Sequence edits in a minibinder designed against the sensor protein DcuS

The target is the sensor protein DcuS from Enterobacteriaceae.

Target sequence: GHMGLEPYEISTLFEQRQAMLQSIKEGVVAVDDRGEVTLINDAAQELLNYRKSQDDEKLSTLSHSWSQVVDVSEVLRDGTPRRDEEITIKDRLLLINTVPVRSNGVIIGAISTFRDKT

Starting binder sequence: SEEEEREEARRFEKLIEEEDRREDREDPSDEELRREIRDQLAIARRAFNRIRRSGGGDYSNFYEDGGYSLTELLVIFLIRFTRLLRRYLRRNQ

In silico complex, binder last:
């Protein structure tokens, strides 16, 4: 009938979204409202020297490691952005900004974007 | 080019706000949803191409005005785009 998007169209849209995210030169890590990592792009993996055993890495392990690096709790609690934080990870100095993600005024998560300052 | 980036960020910010309002509406028809998805993707591609031209976006001075960077807005938009697609998939269940 009059159905809407075909499965291949939906797949294509997800692929386009993924391609755009993976082409961003800054590292991107997103968390949900509980602080669990839901998204990490290629630049973030490279900058964090994150081990990509392709299918081995669990998001829960990454969430724990990320919470040790960036405290997102304040952003998730009241939406106060954290700007221009400098954090050293191994031999890299990163400039990190963390902002809330909102839907209808409700905080549904946060994103951290970062780049190498050297 | 900083002025161009600020202008694009404002446009993108408006789109995110409009999308918030639309999520509160009644479920759109399948045709409306398809058009919306395509329109949102076209806008995201323009923002992405802009970020690429600026070398990945050194927007540190941009933050001093209290707004979001173009990169942040693009990422927020991509996250919300996934929610839009999931809403569509649930309708087809």
């Amino acid at each position: 009938g009059h159905m809407g998007l075909e499965p291949y169209e939906i797949s294509t849209l997800f692929e386009q979204r993924q391609a755009m995210l993976q082409s961003i030169k800054e590292g991107v890590v997103a968390v949900d409202d509980r602080g669990e990592v839901t998204l990490i792009n290629d630049a973030a993996q490279e900058l964090l020297n994150y081990r990509k055993s392709q299918d081995d890495e669990k998001l829960s392990t990454l969430s724990h490691s990320w919470s040790q690096v960036v405290d997102v709790s304040e952003v998730l609690r009241d939406g106060t952005p954290r700007r221009d934080e400098e954090i050293t990870i191994k031999d890299r100095l990163l400039l990190i900004n963390t902002v809330p993600v909102r839907s209808n005024g409700v905080i549904i998560g946060a994103i951290s974007t970062f780049r190498d300052k050297t | 080019s900083e002025e161009e980036e600020r202008e694009e960020a404002r446009r993108f910010e408006k789109l995110i706000e409009e999308e918030d309002r639309r999520e509160d509406r009644e479920d759109p028809s399948d045709e409306e949803l398809r058009r919306e998805i395509r329109d949102q993707l076209a806008i995201a591609r323009r923002a992405f191409n802009r970020i690429r031209r600026s070398g990945g976006g050194d927007y540190s001075n941009f933050y001093e005005d209290g707004g979001y960077s173009l990169t942040e807005l693009l990422v927020i938009f991509l996250i919300r785009f996934t929610r839009l697609l999931r809403r569509y998939l649930r309708r087809n269940q």

All structures and binding effects described here are predicted by computation, and none has been measured.

The first candidate combines p.Glu23Asp, p.Glu72Asp and p.Phe81Arg, which together probably impair binding. In the starting design, Glu23 hydrogen-bonds to target Ser103, Glu72 forms a salt bridge with target Arg83, and Phe81 lies against target Leu13 and Arg17. Shorter acids may fall short of their partners, and a new arginine may repel target Arg17, but the edited binder cannot be placed reliably enough to tell. The starting design is kept.

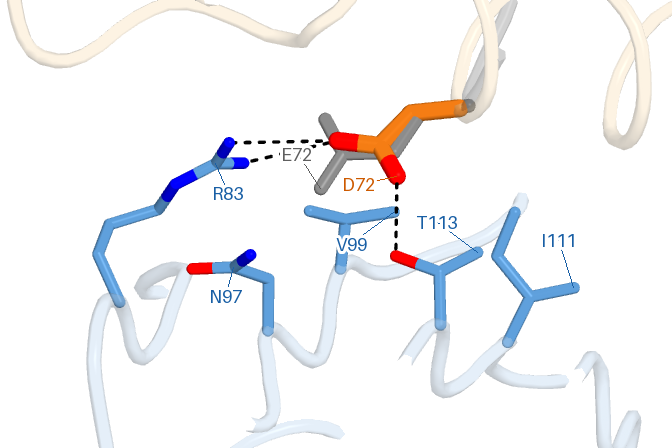
The p.Glu72Asp site near target Arg83, Val99 and Ile111, with the old side chain in gray, the new one in orange and target residues in blue. These views use one predicted model apiece and draw its polar contacts as dashes; only those that persist from model to model count as bonds in the text.

If p.Ile76Leu and p.Phe81Tyr are introduced into the third helix, binding is predicted to improve. Leu76 keeps the contact with target Val101 but gives up Ile111. Tyr81 still rests on target Leu13 and now hydrogen-bonds to its backbone, while binder Phe48 gains target Ile24. A hydroxyl that anchors the ring is a plausible benefit, although the edits are not tested separately. This becomes the best design so far.

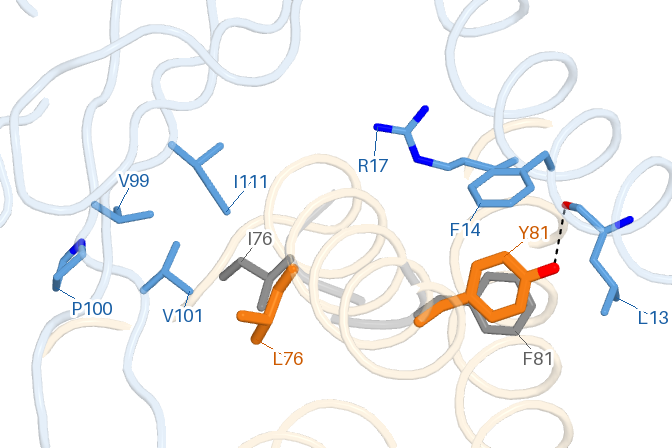
The p.Phe81Tyr and p.Ile76Leu sites with target Leu13, Arg17, Val101 and Ile111.

The variant with p.Asp39Arg and p.Arg50Asp shows poorer predicted binding and is set aside. Neither position in the second helix touches the target steadily, before or after these charge reversals. Binder Phe48 loses target Ile24, but the contacts offer no direct explanation.

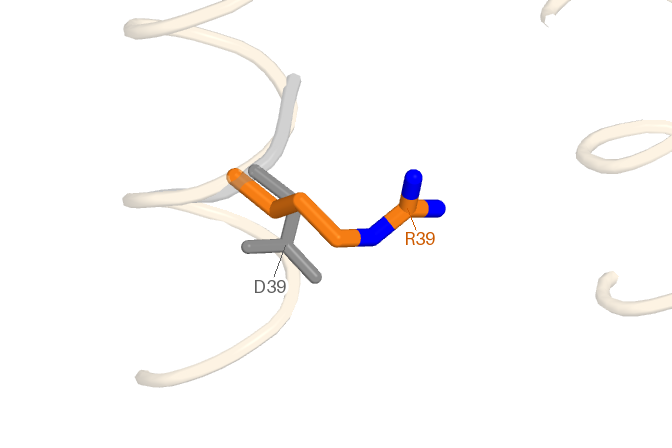
The p.Asp39Arg site, with no target residue close enough to be drawn.

Should the binder carry p.Asp24Ser, p.Tyr63Leu and p.Val75Ile, its affinity is expected to fall sharply. Ser24, in the first helix, keeps hold of target Asn104 but drops the hydrogen bond that Asp24 now makes to target Ser103. Loop position 63 has no steady partner in either form. Ile75 adds target Ile24 to the Val28 and Ile111 already met by valine, while binder Phe48 loses Ile24 and Thr71 loses target Glu26. The extra bulk may displace its neighbours, and the edits are discarded.

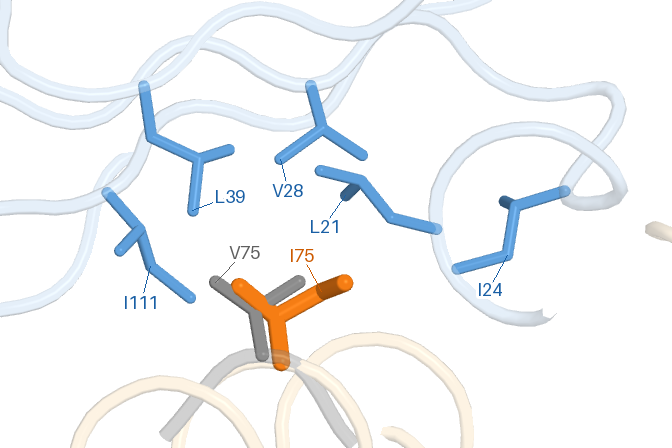
The p.Val75Ile site with target Ile24, Val28 and Ile111.

Together, p.Asp24Ser, p.Arg34Glu and p.Phe77Leu probably impair binding, and they are not retained. Ser24 again lacks the bond to target Ser103, and position 77 stays clear of the target. Arg34, in the second helix, hydrogen-bonds to the backbone of target Met3 and covers Gly4 and Leu5, whereas glutamate keeps only Leu5. A carboxylate cannot replace arginine as a hydrogen-bond donor, which may contribute to the loss.

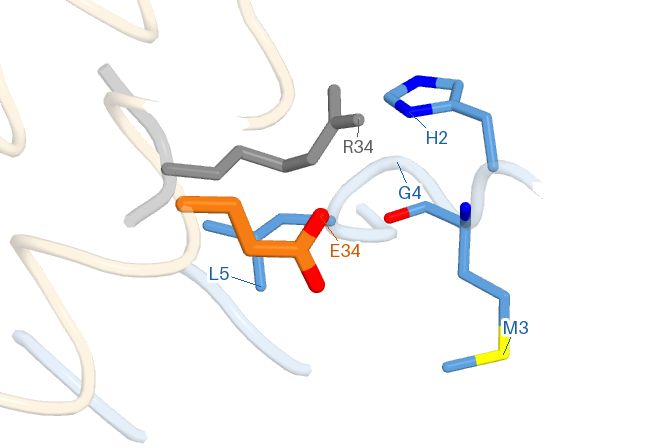
The p.Arg34Glu site with target Met3, Gly4 and Leu5.

If p.Phe48Tyr and p.Tyr88Leu are introduced, binding is predicted to weaken. Tyr48, in the second helix, keeps target Met20 and Ser23 but loses Ile24, perhaps because a hydroxyl suits this largely nonpolar patch poorly. Leu88, late in the third helix, still touches target Leu5 but cannot make the tyrosine's hydrogen bond to its backbone. Both original residues stay.

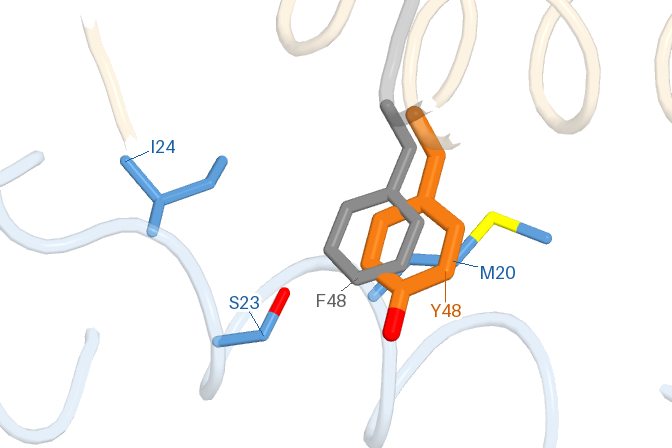
The p.Phe48Tyr site with target Met20, Ser23 and Ile24.

The variant with p.Asp24Trp, p.Asp58Ser and p.Glu72Leu shows poorer binding in the prediction. Trp24 rests on target Ser103 instead of hydrogen-bonding to it, and loop residue Ser58 merely grazes target Glu26. Leu72, in the third helix, extends its packing from target Val99 to Ile111 and Thr113 but forfeits the salt bridge to target Arg83. The added packing may not repay the lost polar bonds, and the candidate is dropped.

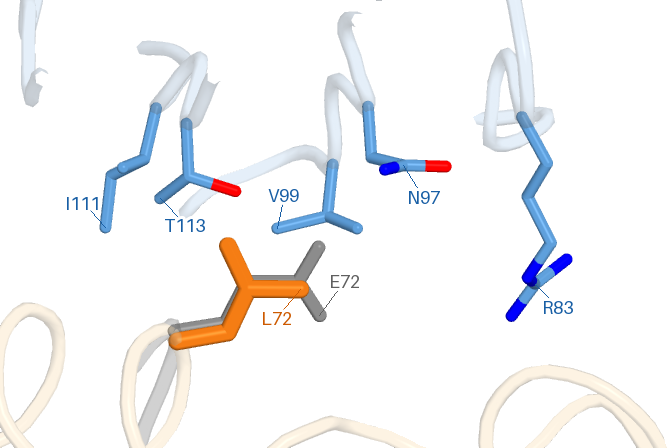
The p.Glu72Leu site with target Arg83, Val99, Ile111 and Thr113.

Should the binder carry p.Ile51Val and p.Leu85Phe, its computed affinity will fall. Trimming position 51 removes only a glancing contact with target Ile24. In the third helix, Leu85 sits against target Leu13 and Phe14, but phenylalanine leaves both for Ile10, which suggests that the ring is too large for the original site. Neither edit is kept.

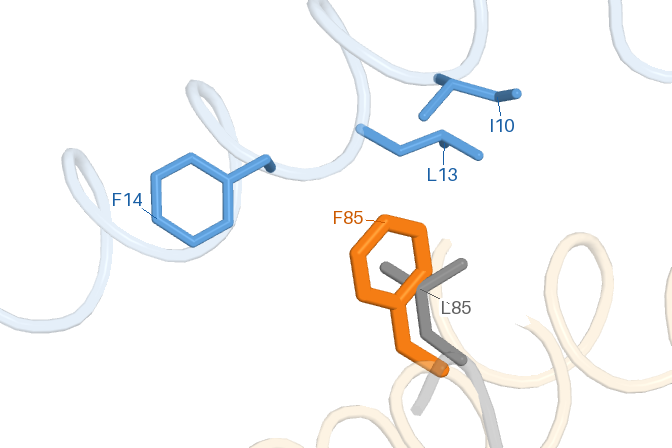
The p.Leu85Phe site with target Ile10, Leu13 and Phe14.

The combination of p.Arg34Gly, p.Phe48Tyr and p.Tyr88His probably impairs binding. Gly34 gives up target Met3 and Gly4 and only brushes Leu5. Tyr48 finds a hydrogen bond to target Ser23 but again loses Ile24. His88 touches target Leu5 and Ile10 without bonding to the Leu5 backbone. The grip on the start of the target chain seems looser, and the best design so far stands.

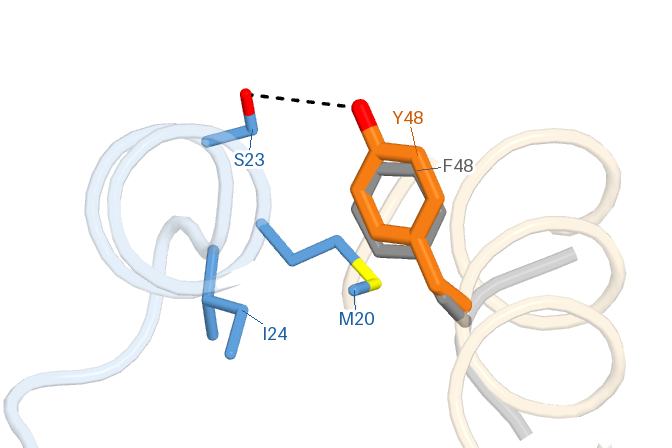
The p.Phe48Tyr site beside target Met20, Ser23 and Ile24.

If p.Glu72Ser and p.Arg83Pro are introduced, binding is expected to weaken greatly. Ser72 loses the salt bridge to target Arg83 and the packing on Val99, and scarcely reaches Thr113. The binder's own Arg83 lies against target Ile108, which proline no longer meets. Proline also lacks a backbone NH and may distort the third helix. Both edits are abandoned.

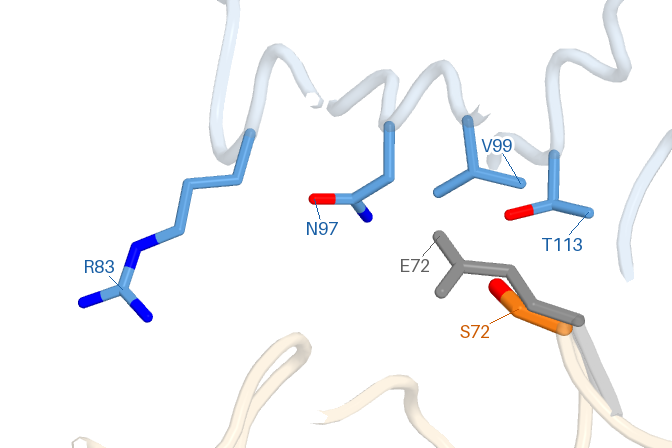
The p.Glu72Ser site with target Arg83, Val99 and Thr113.

The variant with p.Phe48Leu, p.Phe62Tyr and p.Glu64Phe shows much poorer predicted binding and is not pursued. Leu48 keeps target Met20 and Ser23 but, like tyrosine, misses Ile24, so phenylalanine appears to span this patch best. Loop positions 62 and 64 make no steady target contact before or after, though an indirect effect cannot be excluded.

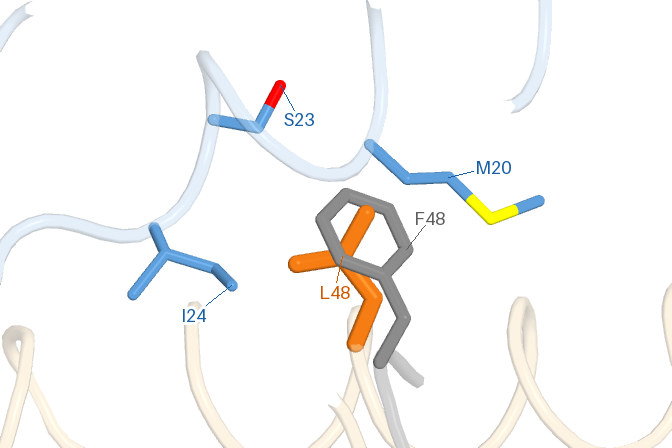
The p.Phe48Leu site with target Met20, Ser23 and Ile24.

Should the binder carry p.Glu72Val and p.Val75Met, its modelled affinity will fall steeply. Val72 keeps target Val99 but cannot pair with target Arg83, which also loses its hydrogen bond to the backbone of binder Gly67. Met75, like isoleucine, adds target Ile24 to Val28 and Ile111, and binder Thr71 again loses its bond to target Glu26. Lost charge pairing and crowding may both contribute, and the edits are rejected.

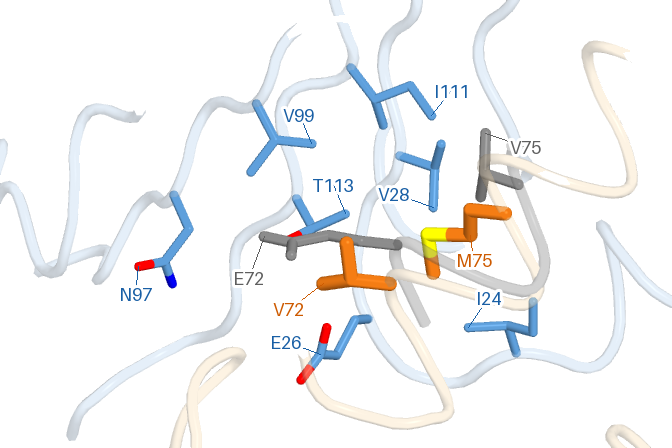
The p.Val75Met and p.Glu72Val sites with target Ile24, Val28, Val99 and Ile111.

Together, p.Asp24Ser, p.Arg38Tyr and p.Arg86Glu probably improve binding. Ser24 only skims target Asn104, and position 86 has no steady partner in either form. In the second helix, Arg38 makes no lasting contact, whereas Tyr38 hydrogen-bonds to target Glu9 and leans on Leu13. Binder Arg34 also trades its bond to target Met3 for a salt bridge with Glu9. Tyrosine suits a site where an acid adjoins a nonpolar surface and is the likeliest contributor, although no variant isolates it. All three edits enter the best design so far.

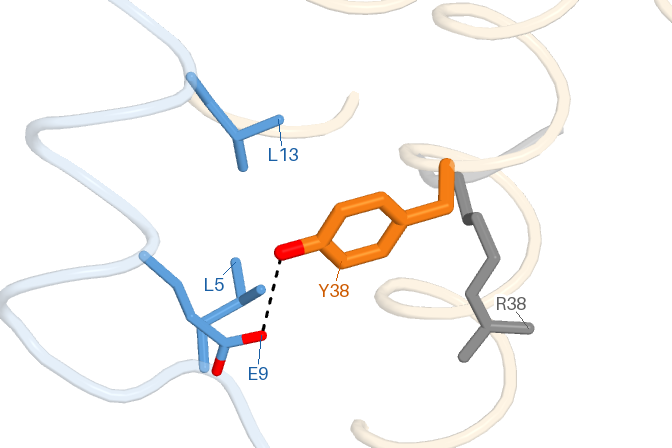
The p.Arg38Tyr site with target Leu5, Glu9 and Leu13.

If p.Ile37Val, p.Leu85Val and p.Leu89Ile are introduced, binding is predicted to improve. Val37, in the second helix, preserves the contact with target Leu13. Val85 adds target Leu5 to the Ile10, Leu13 and Phe14 that leucine meets in this background. Nearby Ile89 keeps target Ile10 and releases Phe14, while binder Thr82 gains target Phe14 and Arg17. Compact side chains may let the helices settle closer to the target. This candidate becomes the best design so far.

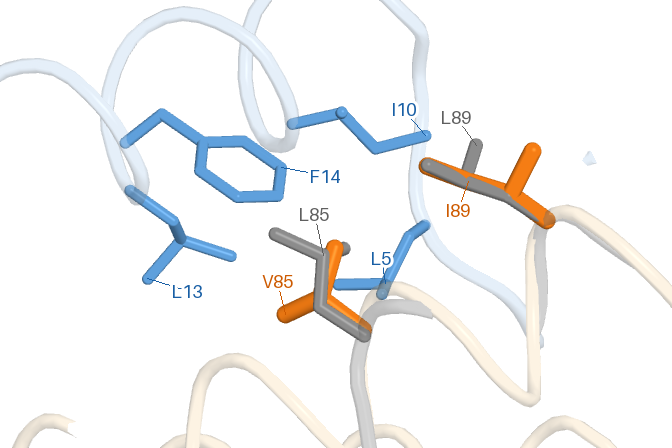
The p.Leu85Val and p.Leu89Ile sites with target Leu5, Ile10, Leu13 and Phe14.

The variant with p.Val75Ile and p.Val85Leu shows far poorer computed binding. Ile75 once more reaches target Ile24 as binder Phe48 loses it, and Leu85 retreats from target Leu5 and Ile10. Binder Tyr81 also loses a hydrogen bond to the backbone of target Arg17, and Thr82 loses its packing on that residue. The larger side chains may shift the third helix, and both valines are retained.

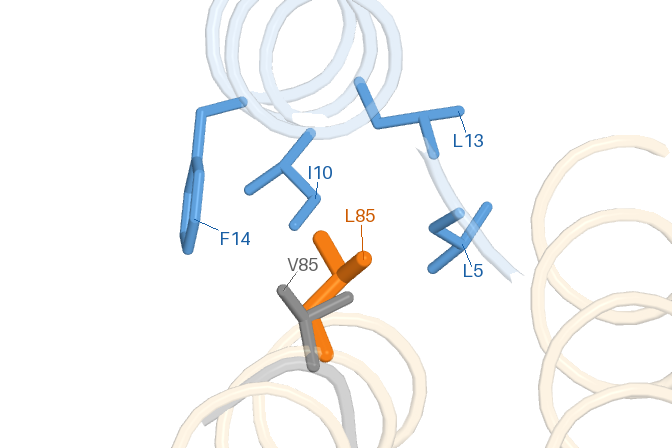
The p.Val85Leu site with target Leu5, Ile10, Leu13 and Phe14.

Should the binder carry p.Gly66Asp, p.Val75Ile and p.Val85Leu, its predicted affinity will fall. Ile75 and Leu85 make the same contacts as in the previous candidate, and binder Thr82 loses target Phe14 and Arg17. The loop edit appears to soften the decline, but position 66 has no steady target contact in either form, so the reason is unclear. The best design so far is unchanged.

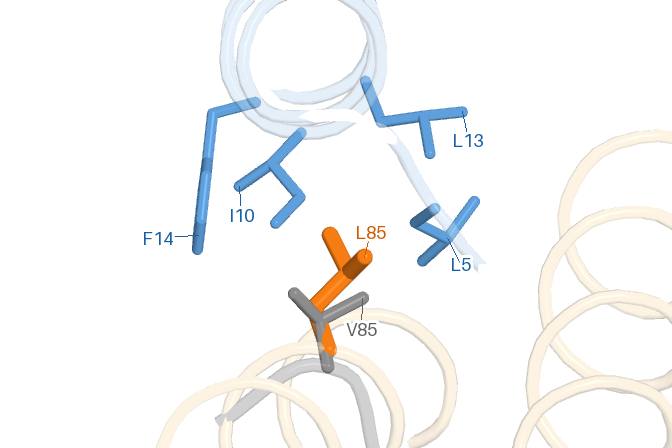
The p.Val85Leu site beside target Leu5, Ile10, Leu13 and Phe14.

The combination of p.Gly66Ser, p.Leu78Arg and p.Tyr88Asp probably impairs binding severely, and no dependable bound arrangement emerges. Gly66 has no steady partner, but Leu78, midway along the third helix, nests against target Arg17, Met20 and Leu21, and Tyr88 covers target Gly4, Leu5 and Ile10. Placing charges in two largely nonpolar sites is a plausible cause, and the edits are discarded.

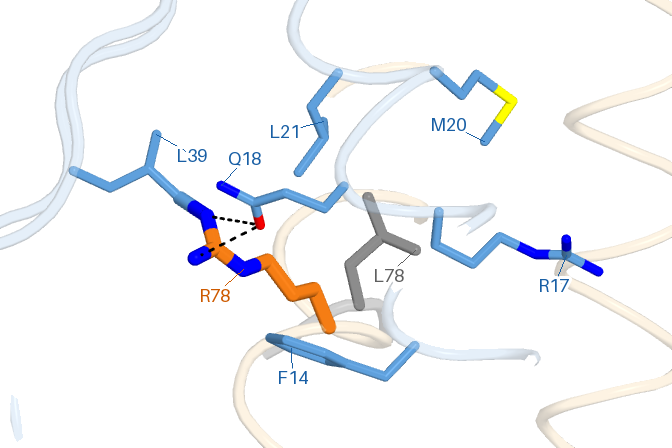
The p.Leu78Arg site with target Arg17, Met20 and Leu21.

The best design overall carries p.Asp24Ser, p.Ile37Val, p.Arg38Tyr, p.Ile76Leu, p.Phe81Tyr, p.Leu85Val, p.Arg86Glu and p.Leu89Ile. It is predicted to bind far better than the starting design, with a confidently modelled interface.

Final binder sequence: SEEEEREEARRFEKLIEEEDRRESREDPSDEELRREVYDQLAIARRAFNRIRRSGGGDYSNFYEDGGYSLTELLVLFLIRYTRLVERYIRRNQ

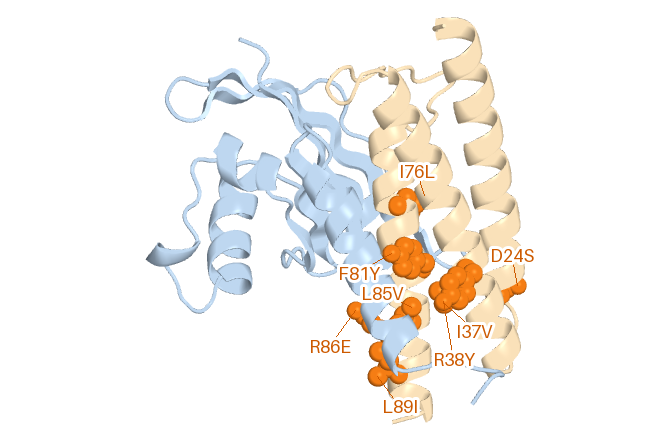
The final complex, with the target in pale blue, the binder in pale orange and side chains that differ from the start as orange spheres.

For this target, the predictions favor closely fitted nonpolar side chains along the binder's second and third helices. Phe48 spans target Met20, Ser23 and Ile24, Leu78 meets target Met20 and Leu21, and a small Val75 sits on target Val28 and Ile111. Compact Val37, Val85 and Ile89 share the target surface formed by Leu5, Ile10, Leu13 and Phe14. Tyrosines at binder positions 38, 81 and 88 combine packing with hydrogen bonds, to target Glu9 in the first case and to the target backbone in the others. Charge is favored where it has a partner, with binder Arg34 facing target Glu9 and binder Glu72 facing target Arg83.

Because the edits come in groups, each preference remains an inference. The predictions argue against enlarging binder positions 75 or 85, replacing Phe48, Glu72 or Tyr88, removing the positive charge at 34, placing charges at 78 or 81, and putting proline in the third helix. A side chain that touches more target residues is not necessarily favored, possibly because it unseats its neighbours.